Designing a minibinder against FabZ

The site considered here on FabZ, the 3-hydroxyacyl-[acyl-carrier-protein] dehydratase, poses a problem of mixed chemistry. Aromatic and aliphatic side chains lie among charged groups and exposed backbone, so a binder must cover greasy surface without leaving polar atoms stripped of water and short of partners.

The target sequence is: MPLTYHTLKHYLPHRYPFLLVDKIVACTPGECITGIKNVTINEEFFNGHFPDEPIMPGVLMVECMAQVSGVLGFISAGLTAEDGYLYLFAGVDKVRFKRRVIPGDQLIIRSKIVMQKQGIYKFDCTVHVEDELAVSAQIMIARQEQ

The starting design, a 63-residue minibinder, is: DESMRVFKFNGKDFHLIERVGELYTHKRGDYTLFVLVKKYFRLAELVDKNGYSIDDEVFWLDH

Modelled complex:
């Protein structure tokens, strides 16, 4: 650890500009994971909105949680995408936004498995910036065979 | 769930200004509507001119 793009591309199907997770810095398989996204002024999702004040869309912070949770699902199962499985973002609940995220912020994304039943997974997720909670949510992922 | 509200939202007069992967950004006057399009759902966030989410919530569009 850490896991960077060279490894992450084998878990997640996302590519530029929608692979949002930069690296994984900690993981306890079957339990929890910590990932990082650096928010820069050059993100494509800042085009065309808030010309004078770039602010990261809240739904993209939720997407970050889902991507990190998907990596935890794969690692916990000992699988990669080459094994013919996908861990698909299937739902979200209990979303709370606590602060804005702007260029220069580093997102610390934490996810932990809180339920697993019949190929459905629930994760309690948080995003922090400088130890300040920015977002919390519960993420649902469905495992599917391709 | 009690932490998410299902919003009956009329998206009429929002026009698409940008697409980045699965994120679709729409504008109507000072409001911005972000729609994250996933295989099983669409997740929407309405923000005002200052970038704050209306009612600090996201909401579902269609199933």
């Amino acid at each position: 650890m850490p896991l960077t793009y060279h490894t992450l591309k084998h878990y997640l199907p996302h590519r530029y500009p929608f692979l949002l997770v930069d690296k994984i810095v900690a993981c306890t398989p079957g339990e929890c994971i910590t990932g990082i996204k650096n928010v820069t002024i050059n993100e494509e999702f800042f085009n065309g909105h808030f010309p004078d004040e770039p602010i990261m869309p809240g739904v993209l912070m939720v997407e970050c949680m889902a991507q990190v949770s998907g990596v935890l699902g794969f690692i916990s199962a000992g699988l990669t995408a080459e094994d013919g499985y996908l861990y698909l973002f299937a739902g979200v609940d209990k979303v709370r936004f606590k602060r804005r995220v702007i260029p220069g912020d580093q997102l610390i994304i934490r996810s932990k498995i809180v339920m697993q039943k019949q190929g459905i997974y629930k994760f309690d997720c948080t995003v922090h910036v400088e130890d300040e909670l920015a977002v919390s949510a519960q993420i649902m992922i469905a495992r599917q065979e391709q | 769930d009690e932490s998410m509200r299902v919003f009956k939202f009329n998206g009429k007069d929002f026009h698409l200004i940008e697409r980045v992967g699965e994120l679709y950004t729409h504008k109507r006057g000072d409001y911005t509507l972000f729609v994250l399009v996933k295989k099983y759902f669409r997740l929407a966030e309405l923000v005002d001119k200052n970038g704050y989410s209306i009612d600090d919530e996201v909401f579902w569009l269609d199933h």

All structures and outcomes here are computed, not measured. Target residues are always labelled as such, and all others belong to the binder.

The starting design, which is the first running best, meets the target with its strands and loops. F34 rests on target H49 and P57, L36 on target F18 and V59, and L43 on target V59, V62 and V92. F41 lies along target F89, A90 and G91. K38 forms a salt bridge with target E63, and E45 hydrogen-bonds to the backbone of target G58 and V59.

Variant 1. With D1S+F34Q+Y52N+E57I, the binder is predicted to bind far less avidly. Beforehand, F34 covers target H49 and P57, Y52 leans on target R100, E57 grazes target F97 and D1 has no lasting contact. The variant cannot be placed reliably, so its new contacts are unknown. Trading aromatic rings for amides plausibly costs packing, but no single edit can be blamed. The starting design stays.

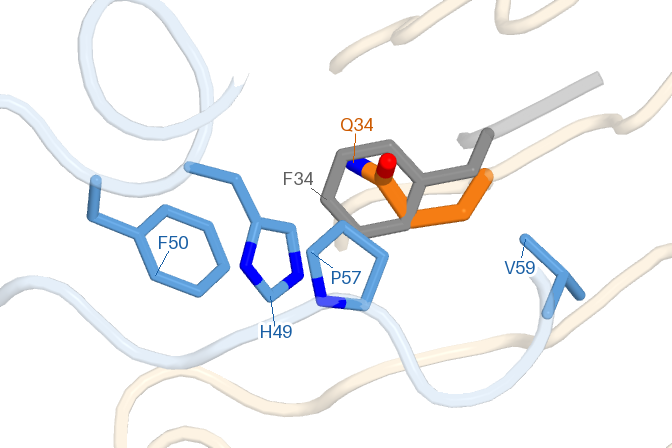
F34Q beside target H49, F50, P57 and V59, with the old side chain gray, the new one orange and target residues blue. In every panel, a dashed line is a polar contact in that particular model; the discussion ignores those that don't recur across predictions.

Variant 2. On the matter of F41W+D56F, predicted binding improves. W41 covers the same target residues as F41. In strand 6, however, D56 only brushes target F97, whereas F56 settles against target V92, V95 and F97. Elsewhere, T32 replaces V47 against target F50, V58 leaves target V95, and Y40 loses a hydrogen bond to target Q144. Offering a hydrophobic patch a ring in place of a charge is the likelier source of the gain, though the edits are not separated. Both are carried forward.

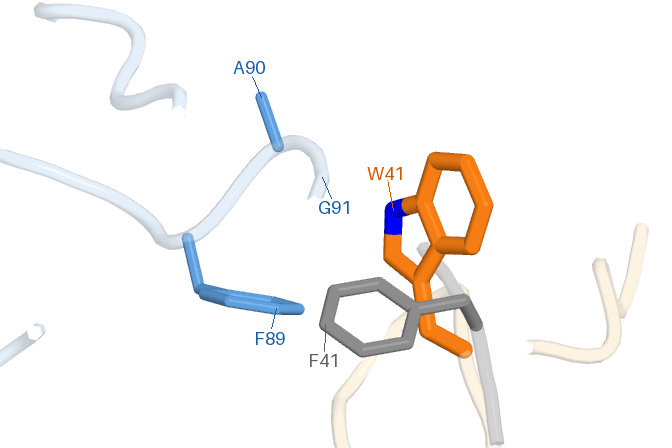
F41W beside target F89, A90 and G91.

Variant 3. Set against the running best, G21F+L36I is predicted to bind far worse. G21 sits in a loop at the fringe of target F18, and L36, in strand 4, touches target V59. No dependable pose emerges afterward. Phenylalanine may strain the loop, or isoleucine, which branches closer to the backbone than leucine, may fit poorly. Neither edit is kept.

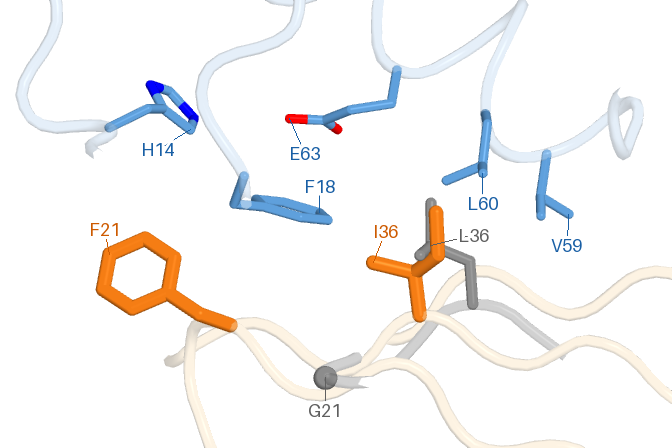
L36I and G21F with target H14, F18, V59, L60 and E63.

Variant 4. With N50Y, the binder is expected to hold the target far less avidly. The loop residue N50 hydrogen-bonds to target R100 through its own backbone, and the variant has no trustworthy placement. Tyrosine could in principle make the same bond, so the contacts do not explain the drop. The running best stands.

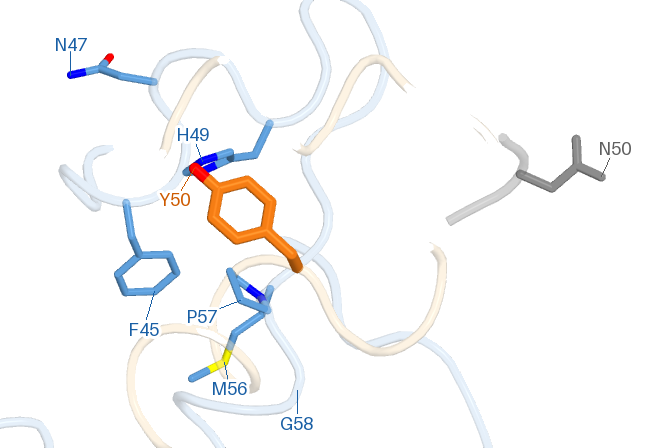
N50Y laid onto the earlier design's pose, with target F45, N47, H49, M56, P57 and G58.

Variant 5. As for E18M+F34L+L36H+N50K, modelled binding suffers greatly. In the running best, E18 skims target N47 and G48, F34 meets target P57, L36 meets target V59, and N50 bonds to target R100. The new arrangement is unresolved. A polar histidine facing valine and the loss of a ring against proline are both reasonable suspects. The whole set is dropped.

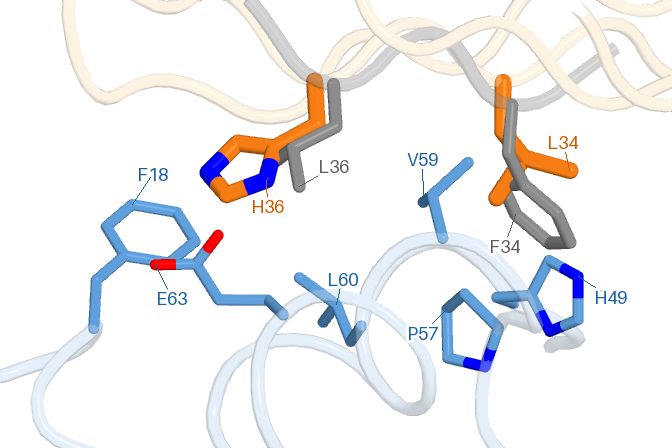
L36H and F34L with target F18, H49, P57, V59, L60 and E63.

Variant 6. The W41Q variant is computed to bind better than the running best. In strand 5, tryptophan lies over target F89, A90 and G91. Glutamine keeps contact with target F89 and adds a hydrogen bond to its backbone, while E22 no longer sits near the like charge of target E63. This lone edit suggests that a slim polar side chain pairing with the target strand can outweigh a bulky ring. Q41 joins F56 in the running best.

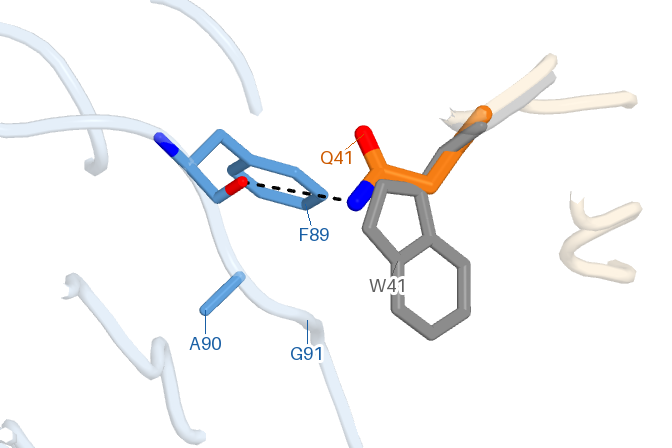
W41Q beside target F89, A90 and G91.

Variant 7. With E18R+H26Y+Y52N+F56D, the binder is predicted to bind less avidly. F56 reaches target V59, V62, V92, V95 and F97, of which aspartate retains only the last. N52 scarcely reaches target R100, and Q41 loses its hold on target F89. R18 gains a salt bridge with target E44, while position 26 stays clear of the interface. The lost packing probably outweighs the new ion pair, which fits variant 2. None of these edits is retained.

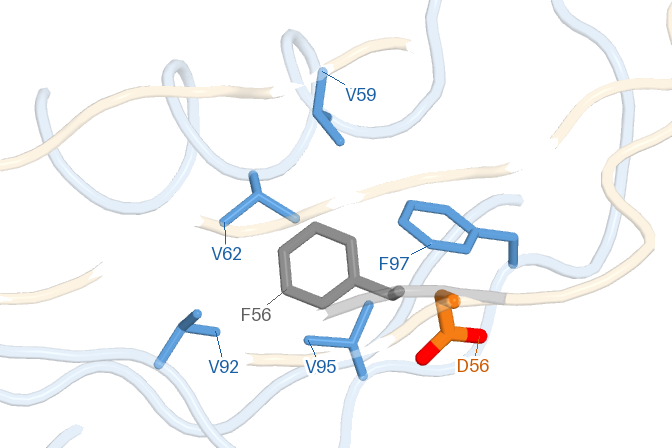
F56D among target V59, V62, V92, V95 and F97.

Variant 8. In the case of G21I, predicted binding suffers severely. Glycine makes only glancing contact with target F18, yet the isoleucine variant cannot be positioned with confidence. The cause may lie in the binder's own loop, since glycine permits backbone angles that a branched residue resists. G21 stays.

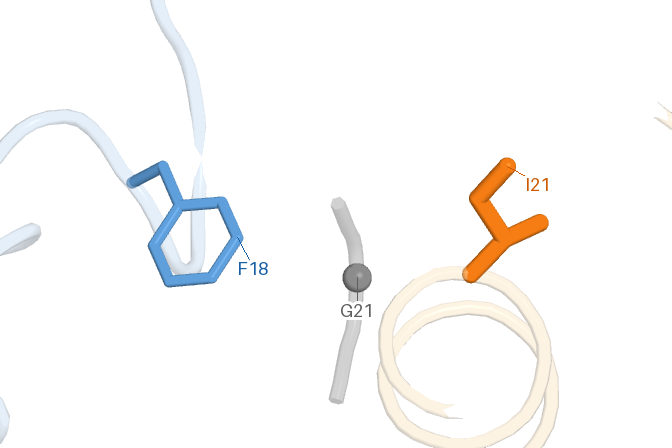
G21I laid onto the earlier design's pose, near target F18.

Variant 9. Compared with the running best, G21S is predicted to bind far worse. The light touch on target F18 again gives way to an uncertain pose. Serine is small and polar, so bulk or greasiness alone cannot account for the results here. A loop that needs glycine's backbone freedom would fit serine, isoleucine and phenylalanine alike. The edit is discarded.

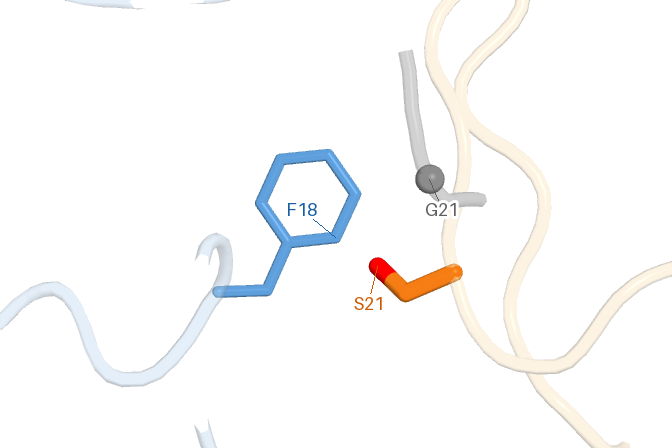
G21S laid onto the earlier design's pose, near target F18.

Variant 10. With L36Y+Q41P+L43W+E45F, the binder is expected to bind far less avidly. Beforehand, L36 touches target V59, L60 and E63, Q41 and L43 meet target F89, and E45 bonds to the backbone of target G58 and V59. No reliable complex follows. Neither proline nor phenylalanine can reproduce those side-chain hydrogen bonds to the target backbone, proline tends to disrupt strands, and the larger rings may crowd the interface. Any of these could contribute, and all are left behind.

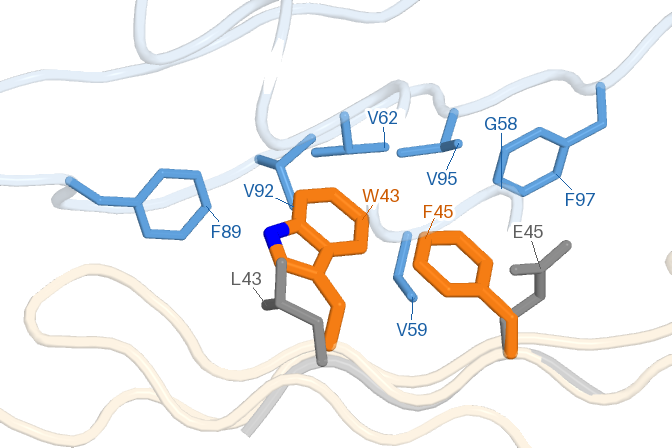
E45F and L43W laid onto the earlier design's pose, with target G58, V59, V62, F89, V92, V95 and F97.

Variant 11. On the matter of L36G+F56W, computed binding suffers badly. L36 and F56 both press on target V59 and its hydrophobic surroundings, and their replacements yield no settled pose. Glycine removes a packing side chain and favors strands poorly, while tryptophan may overfill the space that phenylalanine occupies. The two effects cannot be separated, and L36 and F56 remain.

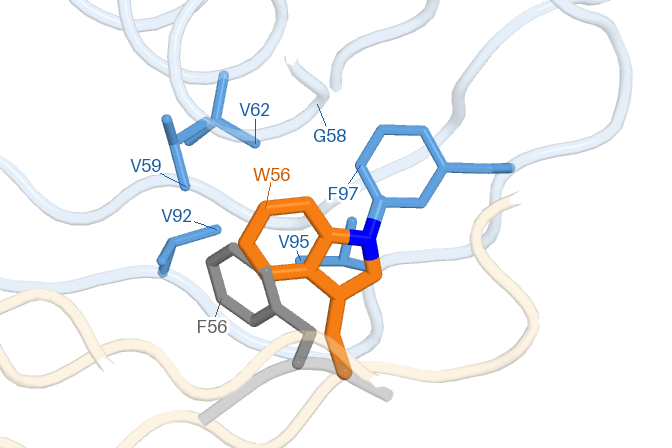
F56W among target G58, V59, V62, V92, V95 and F97.

Variant 12. Weighed against the running best, K38V has worse predicted binding. From strand 4, lysine pairs its charge with target E63 and rests against target F89. The short, neutral valine hardly reaches either, and Q41 also stops packing against target F89. A new contact between L23 and target L60 does not compensate. Lysine's reach and charge both appear useful, and K38 is kept.

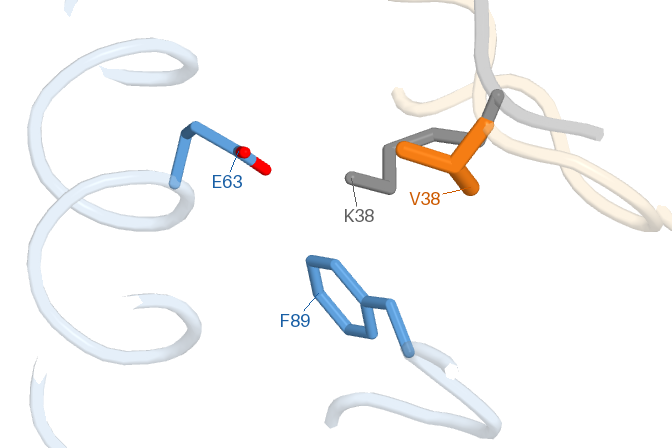
K38V beside target E63 and F89.

Variant 13. With E22F, the binder is predicted to bind about as before. Either side chain at this loop position rests on target F18, and L23 gains contact with target L60. The ring finds no additional partner, which may be why extra hydrophobic surface brings no clear benefit. The running best keeps E22.

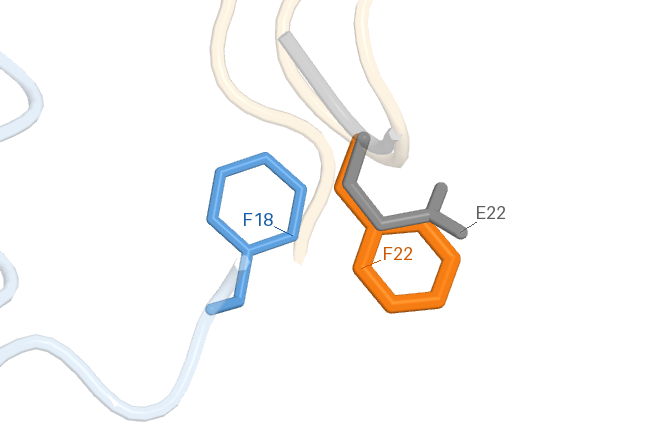
E22F beside target F18.

Variant 14. As for Q41F+E45Q+N50Y+S53H, modelled binding improves. F41 gives up the hydrogen bond to target F89 but covers target F89, A90 and G91. Q45 preserves the bonds to the backbone of target G58 and V59, Y50 preserves the backbone bond to target R100, and H53, like serine, touches target F97. L43 gains target V59 and V62, although L36 loses target L60, F56 loses target V62, and E22 again nears target E63. A neutral amide at 45 may be cheaper to bury than a carboxylate, but no edit is isolated. N50Y alone is predicted to be very harmful in variant 4, so its effect seems to depend on the surrounding sequence. All four edits are carried forward.

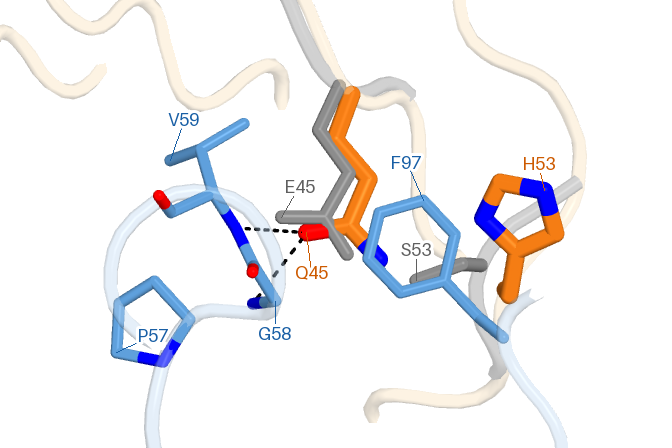
E45Q and S53H with target P57, G58, V59 and F97.

Variant 15. The V20L+E22A+L43S+D48E variant is computed to bind far worse than the running best. Before the edits, V20 meets target E44, E22 meets target F18, D48 grazes target F50, and L43 nestles among target V59, V62 and F89. The new contacts cannot be established. Putting a small hydroxyl in that hydrophobic cluster is a plausible cause, though the other edits may share in it. None is adopted.

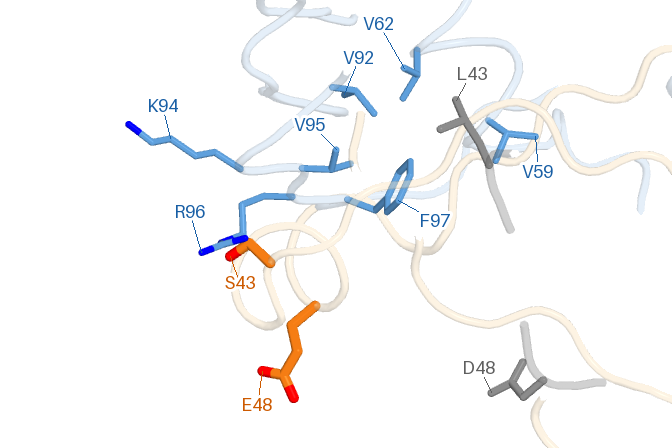
L43S and D48E laid onto the earlier design's pose, with target residues including V59, V62, V92, V95 and F97.

Variant 16. With V20M+F34Q+Y50D+Y52Q, the binder is expected to bind less avidly. M20 extends beyond target E44 to target P17, F18 and F45. Q34 still meets target H49 and P57, and D50 keeps the backbone bond to target R100. However, Q52 loses the tyrosine's hydrogen bond and most of its contact with that arginine, while Q45 and F56 lose their respective bond and packing with target V59. These losses seem to outweigh methionine's wider reach, and the running best is unchanged.

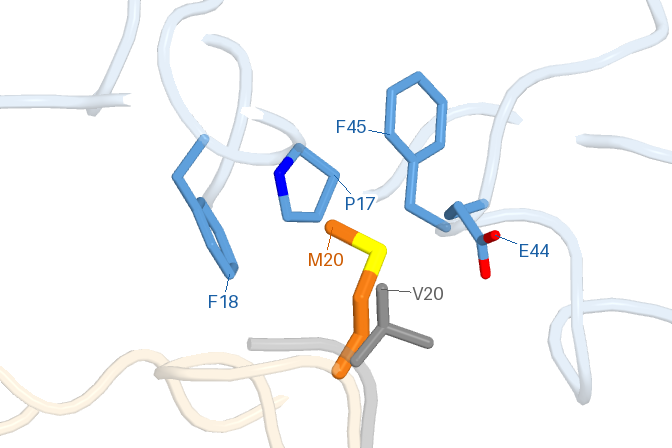
V20M beside target P17, F18, E44 and F45.

The overall best is variant 14, which has a confidently modelled interface and is predicted to bind far better than the start. Its net edits are E45Q+N50Y+S53H+D56F, since position 41 has returned to phenylalanine.

Its sequence is: DESMRVFKFNGKDFHLIERVGELYTHKRGDYTLFVLVKKYFRLAQLVDKYGYHIDFEVFWLDH

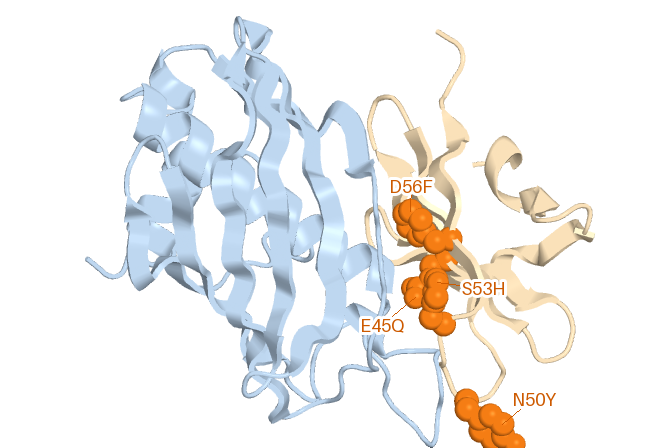
The final complex, with the target pale blue, the binder pale orange and side chains that differ from the start as orange spheres.

For this target, the predictions favor a hydrophobic center of well-fitted side chains: phenylalanine at 56 against target V59, V95 and F97, leucines at 36 and 43 around target V59, and phenylalanine at 34 over target H49 and P57. Support for these choices comes from combined edits, so each is an inference. Along target F89 to G91, position 41 accommodates either phenylalanine or a hydrogen-bonding glutamine, with glutamine preferred to tryptophan.

Around that center, they favor a long positive side chain at 38 for target E63, glutamine or glutamate at 45 for the backbone of target G58 and V59, and probably tyrosine at 52 for target R100. Position 50 contacts that arginine through its backbone, and its side chain needs judging in context. The predictions argue against replacing G21 or trading K38 for a short neutral residue, and, less directly, against putting polar or oversized side chains at 36, 43 and 56.